# Tuning a minibinder against a Rap1a/Tai family immunity protein

The target is a Rap1a/Tai family immunity protein from *Terasakiella pusilla*, possibly just one domain of it.

Target sequence: MTVKILGAALLAATLTLGVTQDAAAQQKSNPFKTGGDLAHACAYYRADPSALTPLQLIQMSICTAYLSGATEMYATIDEDLKKKDICFPKNISFNNKGLANMYLNTAYEYPALAGFPLRDAVYNALSVNFPCEN

Starting minibinder, 80 residues: MSKALEALYKLKDIVEKDGKNLNALDLIRIHRRLAKGLDKDSFAYKALTAAINALIEAKPEKFLDVVIEFIEEVKEIESQ

The predicted pose of the binder on its target:
């Protein structure tokens, strides 16, 4: 049962000190909207894993699920793009911490990406880190 | 001319010619091209990086004004 002060199950649906499954389900941030939201999630890869809460571990998983999915998608459709902006090395292998750090380094250098739609922030980060050479 | 001003004048030329067509990715690529050979701890690198980040947040019609403002600010700093 939740905290007795909050009137537990019924009032927790309306009052939140906010650790119940119902309160979390009522959050309006689904999915992540901006490059800043992704940077926040990915930043937990730079913290001590043993110090992270369950919610922070979920943020880490969201970070790498998004980056891994975007990377696989761009690697798959790259030959179909009319204008090629992302060029992956052949047989590249990504690990979760490596992807998170790649994104964080880009977001640190270009803080303006924090306000970009998530899709655009990630596209820019991939293009910067895997450029097509001229 | 200083390395900071040299980089900013190159940026000014680019935005004068193509400014309305530059999106954020273009600006980041311009930053990396113009920053080649600049020490990341140098004033030139920091000034260029600040100008590029200001452009990414600005509207394209303001790009030239932003770059000119950075050039004048760098001139003032370097004249002290």
């Amino acid at each position: 049962m939740t905290v007795k002060i909050l009137g537990a199950a019924l009032l927790a649906a309306t009052l939140t000190l906010g650790v119940t499954q119902d309160a979390a389900a009522q959050q309006k941030s689904n999915p992540f909207k901006t490059g800043g939201d992704l940077a926040h999630a990915c930043a937990y890869y730079r913290a001590d894993p043993s110090a992270l809460t369950p919610l922070q571990l979920i943020q880490m998983s969201i970070c790498t699920a998004y980056l891994s999915g975007a990377t696989e998608m761009y690697a798959t459709i790259d030959e179909d793009l009319k204008k090629k902006d992302i060029c992956f090395p052949k047989n590249i292998s990504f690990n979760n911490k490596g992807l998170a750090n790649m994104y964080l380094n880009t977001a640190y250098e270009y803080p303006a990406l924090a306000g970009f739609p998530l899709r655009d922030a990630v596209y820019n980060a991939l293009s910067v880190n895997f450029p097509c050479e001229n | 001319m200083s390395k900071a001003l040299e980089a900013l004048y190159k940026l000014k030329d680019i935005v004068e010619k193509d400014g309305k067509n530059l999106n954020a990715l273009d600006l980041i690529r311009i930053h990396r091209r113009l920053a080649k050979g600049l020490d990341k701890d140098s004033f030139a690198y920091k000034a260029l990086t600040a100008a590029i980040n200001a452009l990414i947040e600005a509207k394209p019609e303001k790009f030239l004004d932003v770059v000119i403002e950075f050039i004048e600010e760098v001139k003032e700093i370097e004249s002290q």

The binder sits on the target through helices 2 and 3. On helix 2, L25 lies against target D85, Y123, N124 and S127, I28 touches target Y110, L113, N124 and V128, and R29 forms a salt bridge with target D85. H31, together with Y45 and N53 on helix 3, makes hydrogen bonds around target E109 and Y110, while A24 and I56 meet target F116.

None of these binders has been made or assayed; every structure and outcome is computed. Each trial is compared with the parent sequence, the best design so far. Residues belong to the binder unless marked as the target's.

## Helices 2 and 3 and a nearby loop

Trial 1 makes I56→Y, and the modelled interface deteriorates sharply. The isoleucine on helix 3 fits against target A112 and F116, whereas the variant has no reliable pose. A long aromatic side chain may be too bulky here.

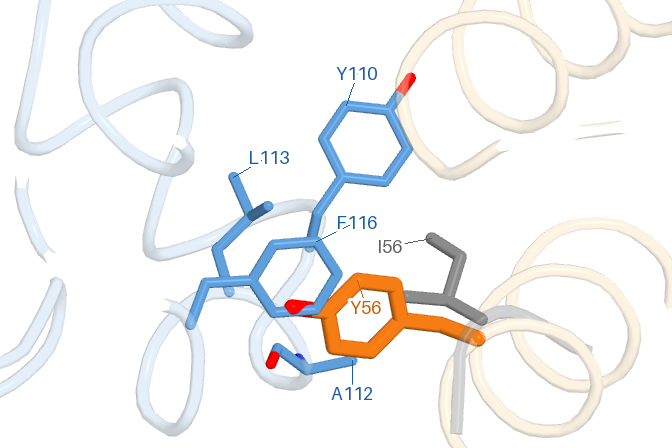
I56→Y near target A112 and F116, with the old side chain gray, the new one orange and target residues blue. Dashes in these pictures mark polar contacts in a single prediction; some don't hold up in repeat predictions, and the text doesn't count them.

In trial 2, N23→S is predicted to be harmless but no gain. Neither side chain at this loop position keeps contact with the target, and the parent sequence stays.

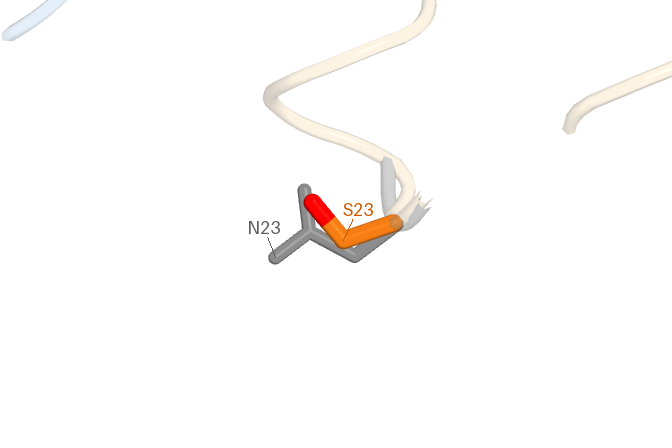
N23→S, with no target residue close enough to draw.

Trial 3 combines L25→Y, R29→M and R32→E, with a strongly negative predicted effect. On helix 2, methionine cannot replace the salt bridge to target D85, tyrosine may crowd the leucine's niche, and glutamate reverses a charge beside target V128. With no dependable pose, these remain guesses.

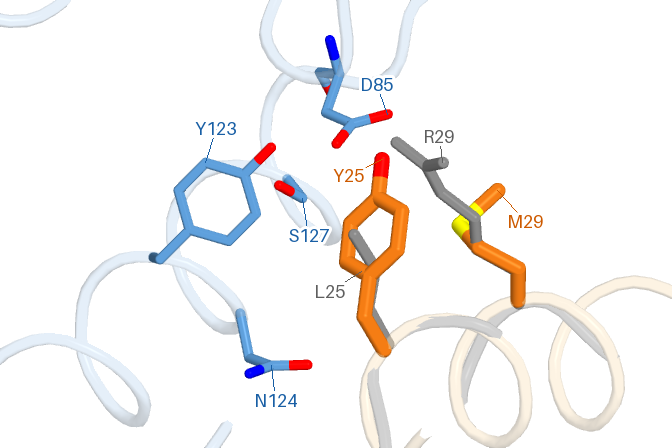
L25→Y and R29→M near target D85, Y123, N124 and S127.

With Y45→L, T49→I and E57→D on helix 3, trial 4 is inferior by the score. Its placement is uncertain, but leucine lacks the hydroxyl that Y45 offers target E109. T49 only grazes that glutamate and E57 rests on target A112, so either of those mutations could also contribute.

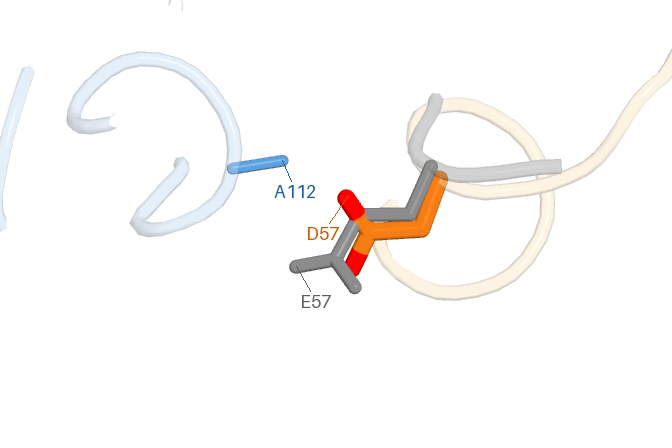
E57→D beside target A112.

Trial 5 brings R32→N, Y45→R and I56→L, and the modelled interface deteriorates. The original residues touch target V128, E109 and the A112/F116 patch, respectively. Arginine could in principle pair with target E109, but the model settles on no pose that would show it.

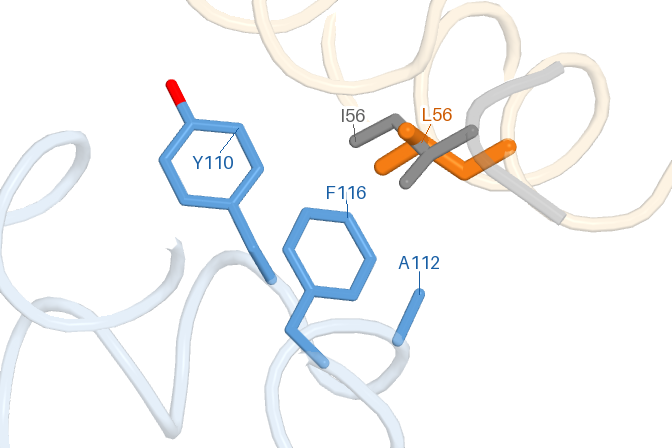
I56→L near target Y110, A112 and F116.

## The rim of the site and helix 4

In trial 6, L22→F and A35→K are together predicted to be helpful. A35 on helix 2 has no steady partner, but the longer, positive lysine forms a salt bridge with target E109. Loop position 22 stays out of contact, so the bridge is the likelier cause, though it is not tested alone.

Elsewhere, L25's backbone hydrogen bond to target N124 and R32's packing on target V128 drop out, while F70 picks up target I5. Both mutations enter the parent sequence.

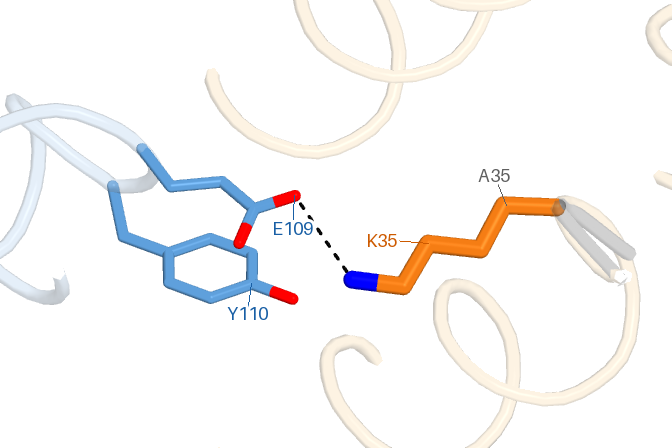
A35→K near target E109 and Y110.

Trial 7 applies F43→W, Y45→F and E73→Y, and is far inferior by the score. Without its hydroxyl, residue 45 loses the hydrogen bond to target E109 and hardly reaches it. Residues 43 and 73 let go of target L6, near the target's N-terminus, and N53 loses its hold on target P111 and A112. No single loss can take the blame.

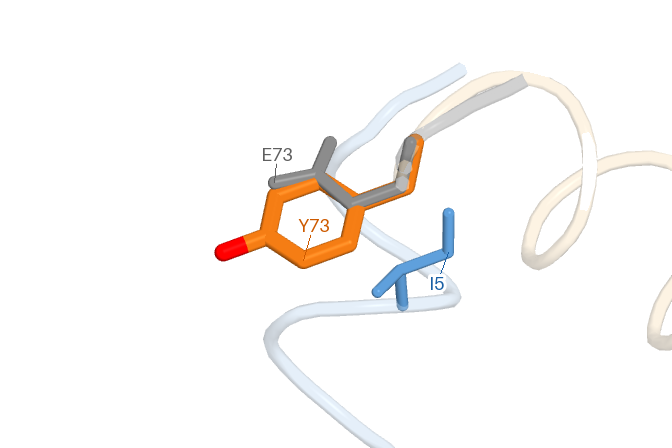
E73→Y near target I5.

For F63→R in trial 8, the predicted effect is positive. Neither residue at this helix 4 position steadily touches the target, and F70 and I77 actually lose contact with the target's N-terminal segment. The contacts do not explain the gain, but R63 is carried forward.

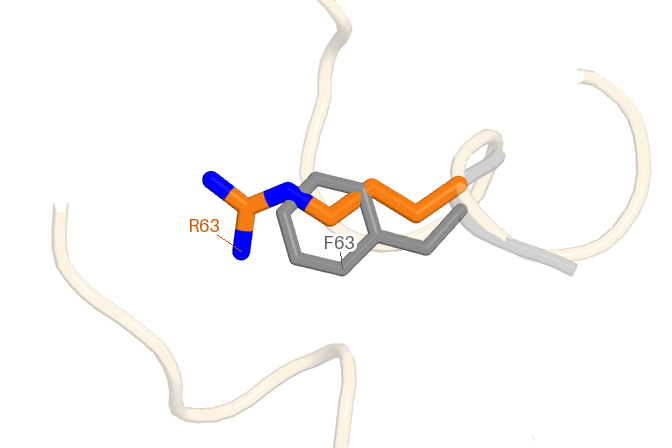
F63→R, with no target residue within drawing range.

Trial 9 pairs L25→N with E57→D and is predicted to be very harmful. Asparagine hydrogen-bonds to target N124 but gives up the leucine's packing on target D85 and S127, while the shorter aspartate no longer holds target A112. The binder shifts, and N53 comes away from target P111 and A112. The polar contact apparently cannot repay these losses.

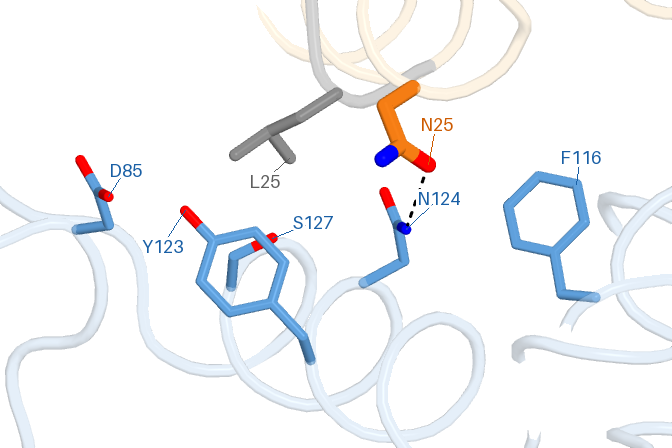
L25→N among target D85, F116, Y123, N124 and S127.

S79→A, in trial 10, has a neutral predicted effect. This position at the end of helix 4 has no lasting target contact either way. The pose moves and F70 and E73 reach target L6 and I5, to no evident benefit, so the mutation is dropped.

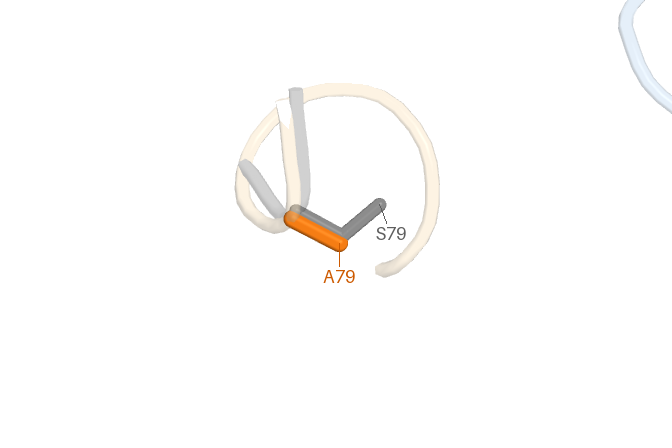
S79→A, with no target residue near enough to show.

## The face of helix 2 and its neighbors

Trial 11 introduces I28→F, R29→N and H31→M, and the modelled interface deteriorates badly. No trustworthy pose emerges. Asparagine lacks the charge to pair with target D85, methionine cannot reproduce histidine's hydrogen bond to target Y110, and phenylalanine may not fit between target Y110 and V128.

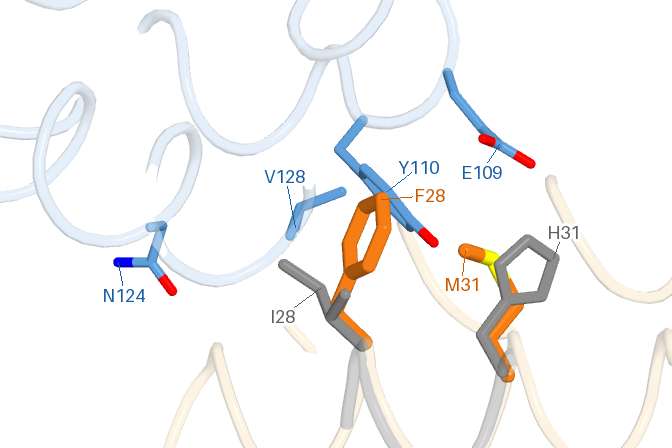
I28→F and H31→M near target E109, Y110, N124 and V128.

With K20→E, R29→K and E57→K in trial 12, the modelled interface improves. Lysine 29 preserves the salt bridge to target D85, and lysine 57 still rests on target A112, presumably through its long carbon chain. Loop position 20 remains out of contact, and I28 loses target V128. No new contact accounts for the gain, and all three mutations join the parent sequence.

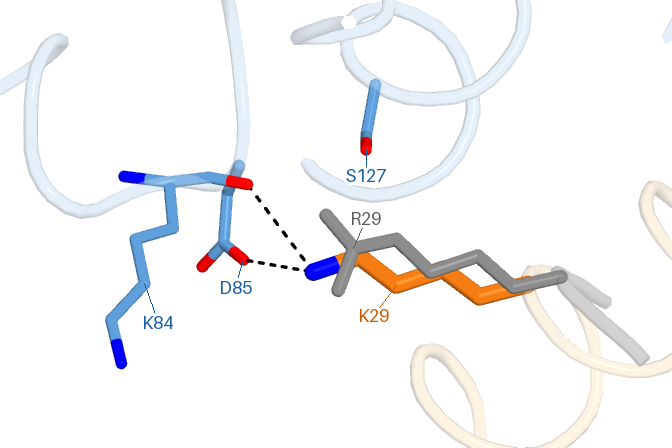
R29→K near target K84, D85 and S127.

Trial 13 makes L25→K alone, and the predicted effect is strongly negative. Lysine gains a salt bridge to target D85 but stops packing on target N124 and S127, and the pose shifts. Leucine's branched, nonpolar shape seems to be worth more here than another charge pair.

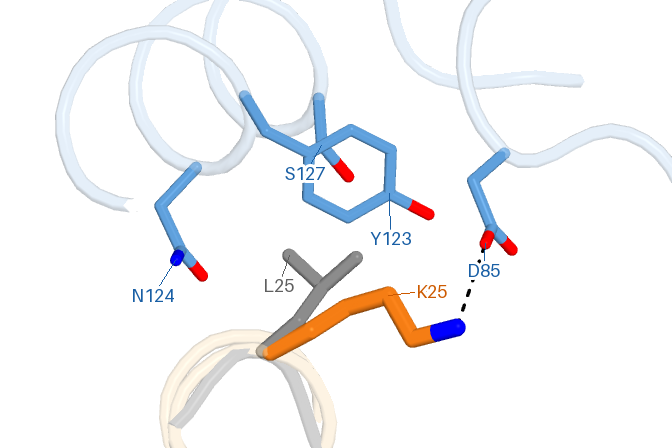
L25→K among target D85, Y123, N124 and S127.

L25→Y and R32→A leave trial 14 far inferior by the score. Tyrosine abandons target D85, Y123 and S127 for target F116 and D120, hydrogen-bonding to the latter. Residue 32 only brushes the target before and after. As the binder moves, N53 loses contacts with target Y110, P111 and A112, suggesting that a poor fit on helix 2 can unseat helix 3.

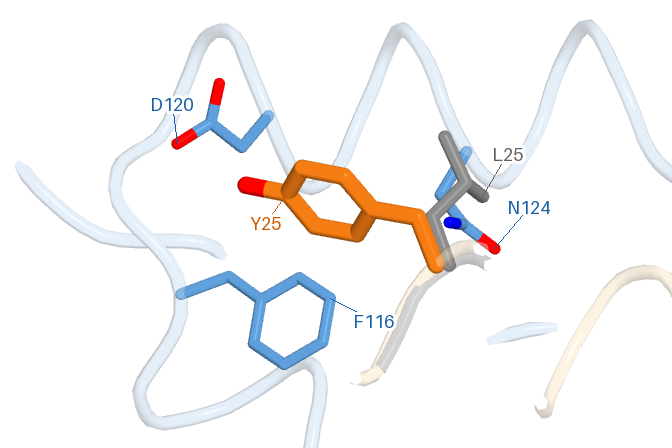
L25→Y near target F116, D120 and N124.

In trial 15, K29→R, I52→V and K57→E are predicted to be harmful. The two reversions keep their contacts with target D85 and A112, while the smaller valine on helix 3 loses a faint touch on target Y110. The cost could lie in charge or in the binder's own packing; the contacts leave it open.

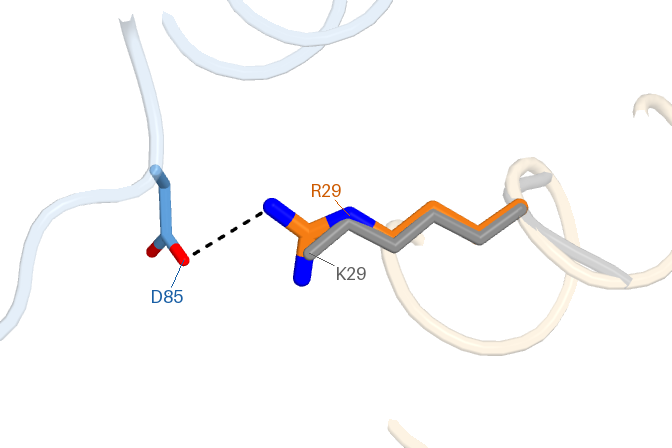
K29→R beside target D85.

Trial 16 combines A24→I, R32→Y and N53→V, and the modelled interface deteriorates severely, leaving no credible pose. Valine has no amide to replace N53's hydrogen bonds to the backbone of target E109 and A112. Added bulk at position 24, against target F116, or a ring at position 32 may also interfere.

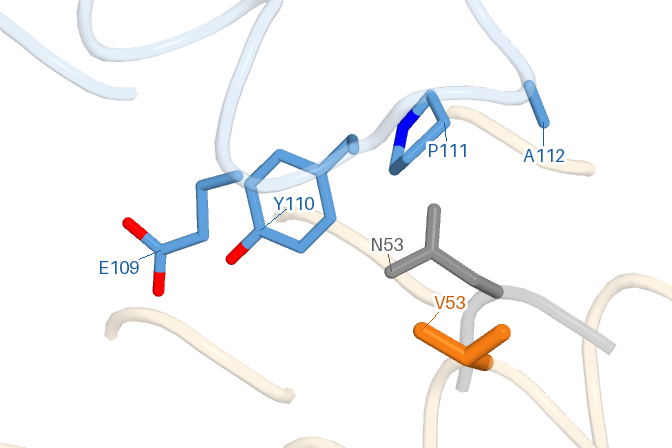
N53→V near target E109, Y110, P111 and A112.

## The whole complex

The best design comes from trial 12 and carries K20→E, L22→F, R29→K, A35→K, E57→K and F63→R. It is far superior to the start by the score, and its interface is predicted with confidence.

Final sequence: MSKALEALYKLKDIVEKDGENFNALDLIKIHRRLKKGLDKDSFAYKALTAAINALIKAKPEKRLDVVIEFIEEVKEIESQ

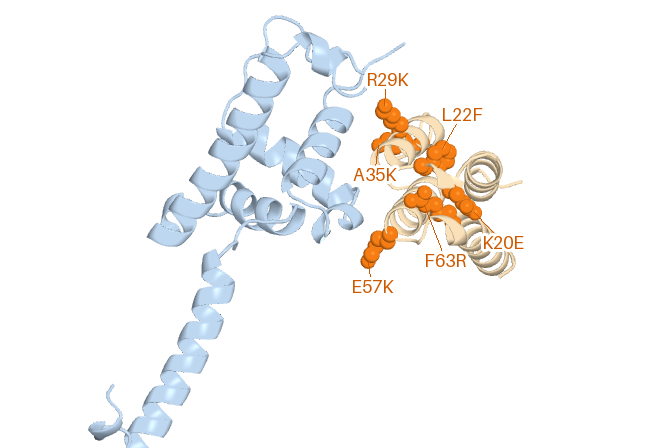
The final complex, with the target pale blue, the binder pale orange and side chains that differ from the start as orange spheres.

## What this target wants

The predictions favor branched, nonpolar side chains at the center of the interface: L25 against target Y123, N124 and S127, I28 against target Y110, and I56 against target A112 and F116. The evidence is firmest for L25 and I56, where single mutations fare badly.

Around these, the favored designs keep hydrogen-bonding side chains: H31 for target Y110, Y45 for target E109, and N53 for the backbone of target E109 and A112. Positive residues at 29 and 35 pair with target D85 and E109, and a long side chain at 57 reaches target A112. These preferences are less certain because the mutations come in groups. R63 is also favored, without any steady contact.

The predictions argue against tyrosine at 25 or 56, against stripping polar groups from 31, 45 and 53, and against trading L25's packing for a new hydrogen bond or salt bridge.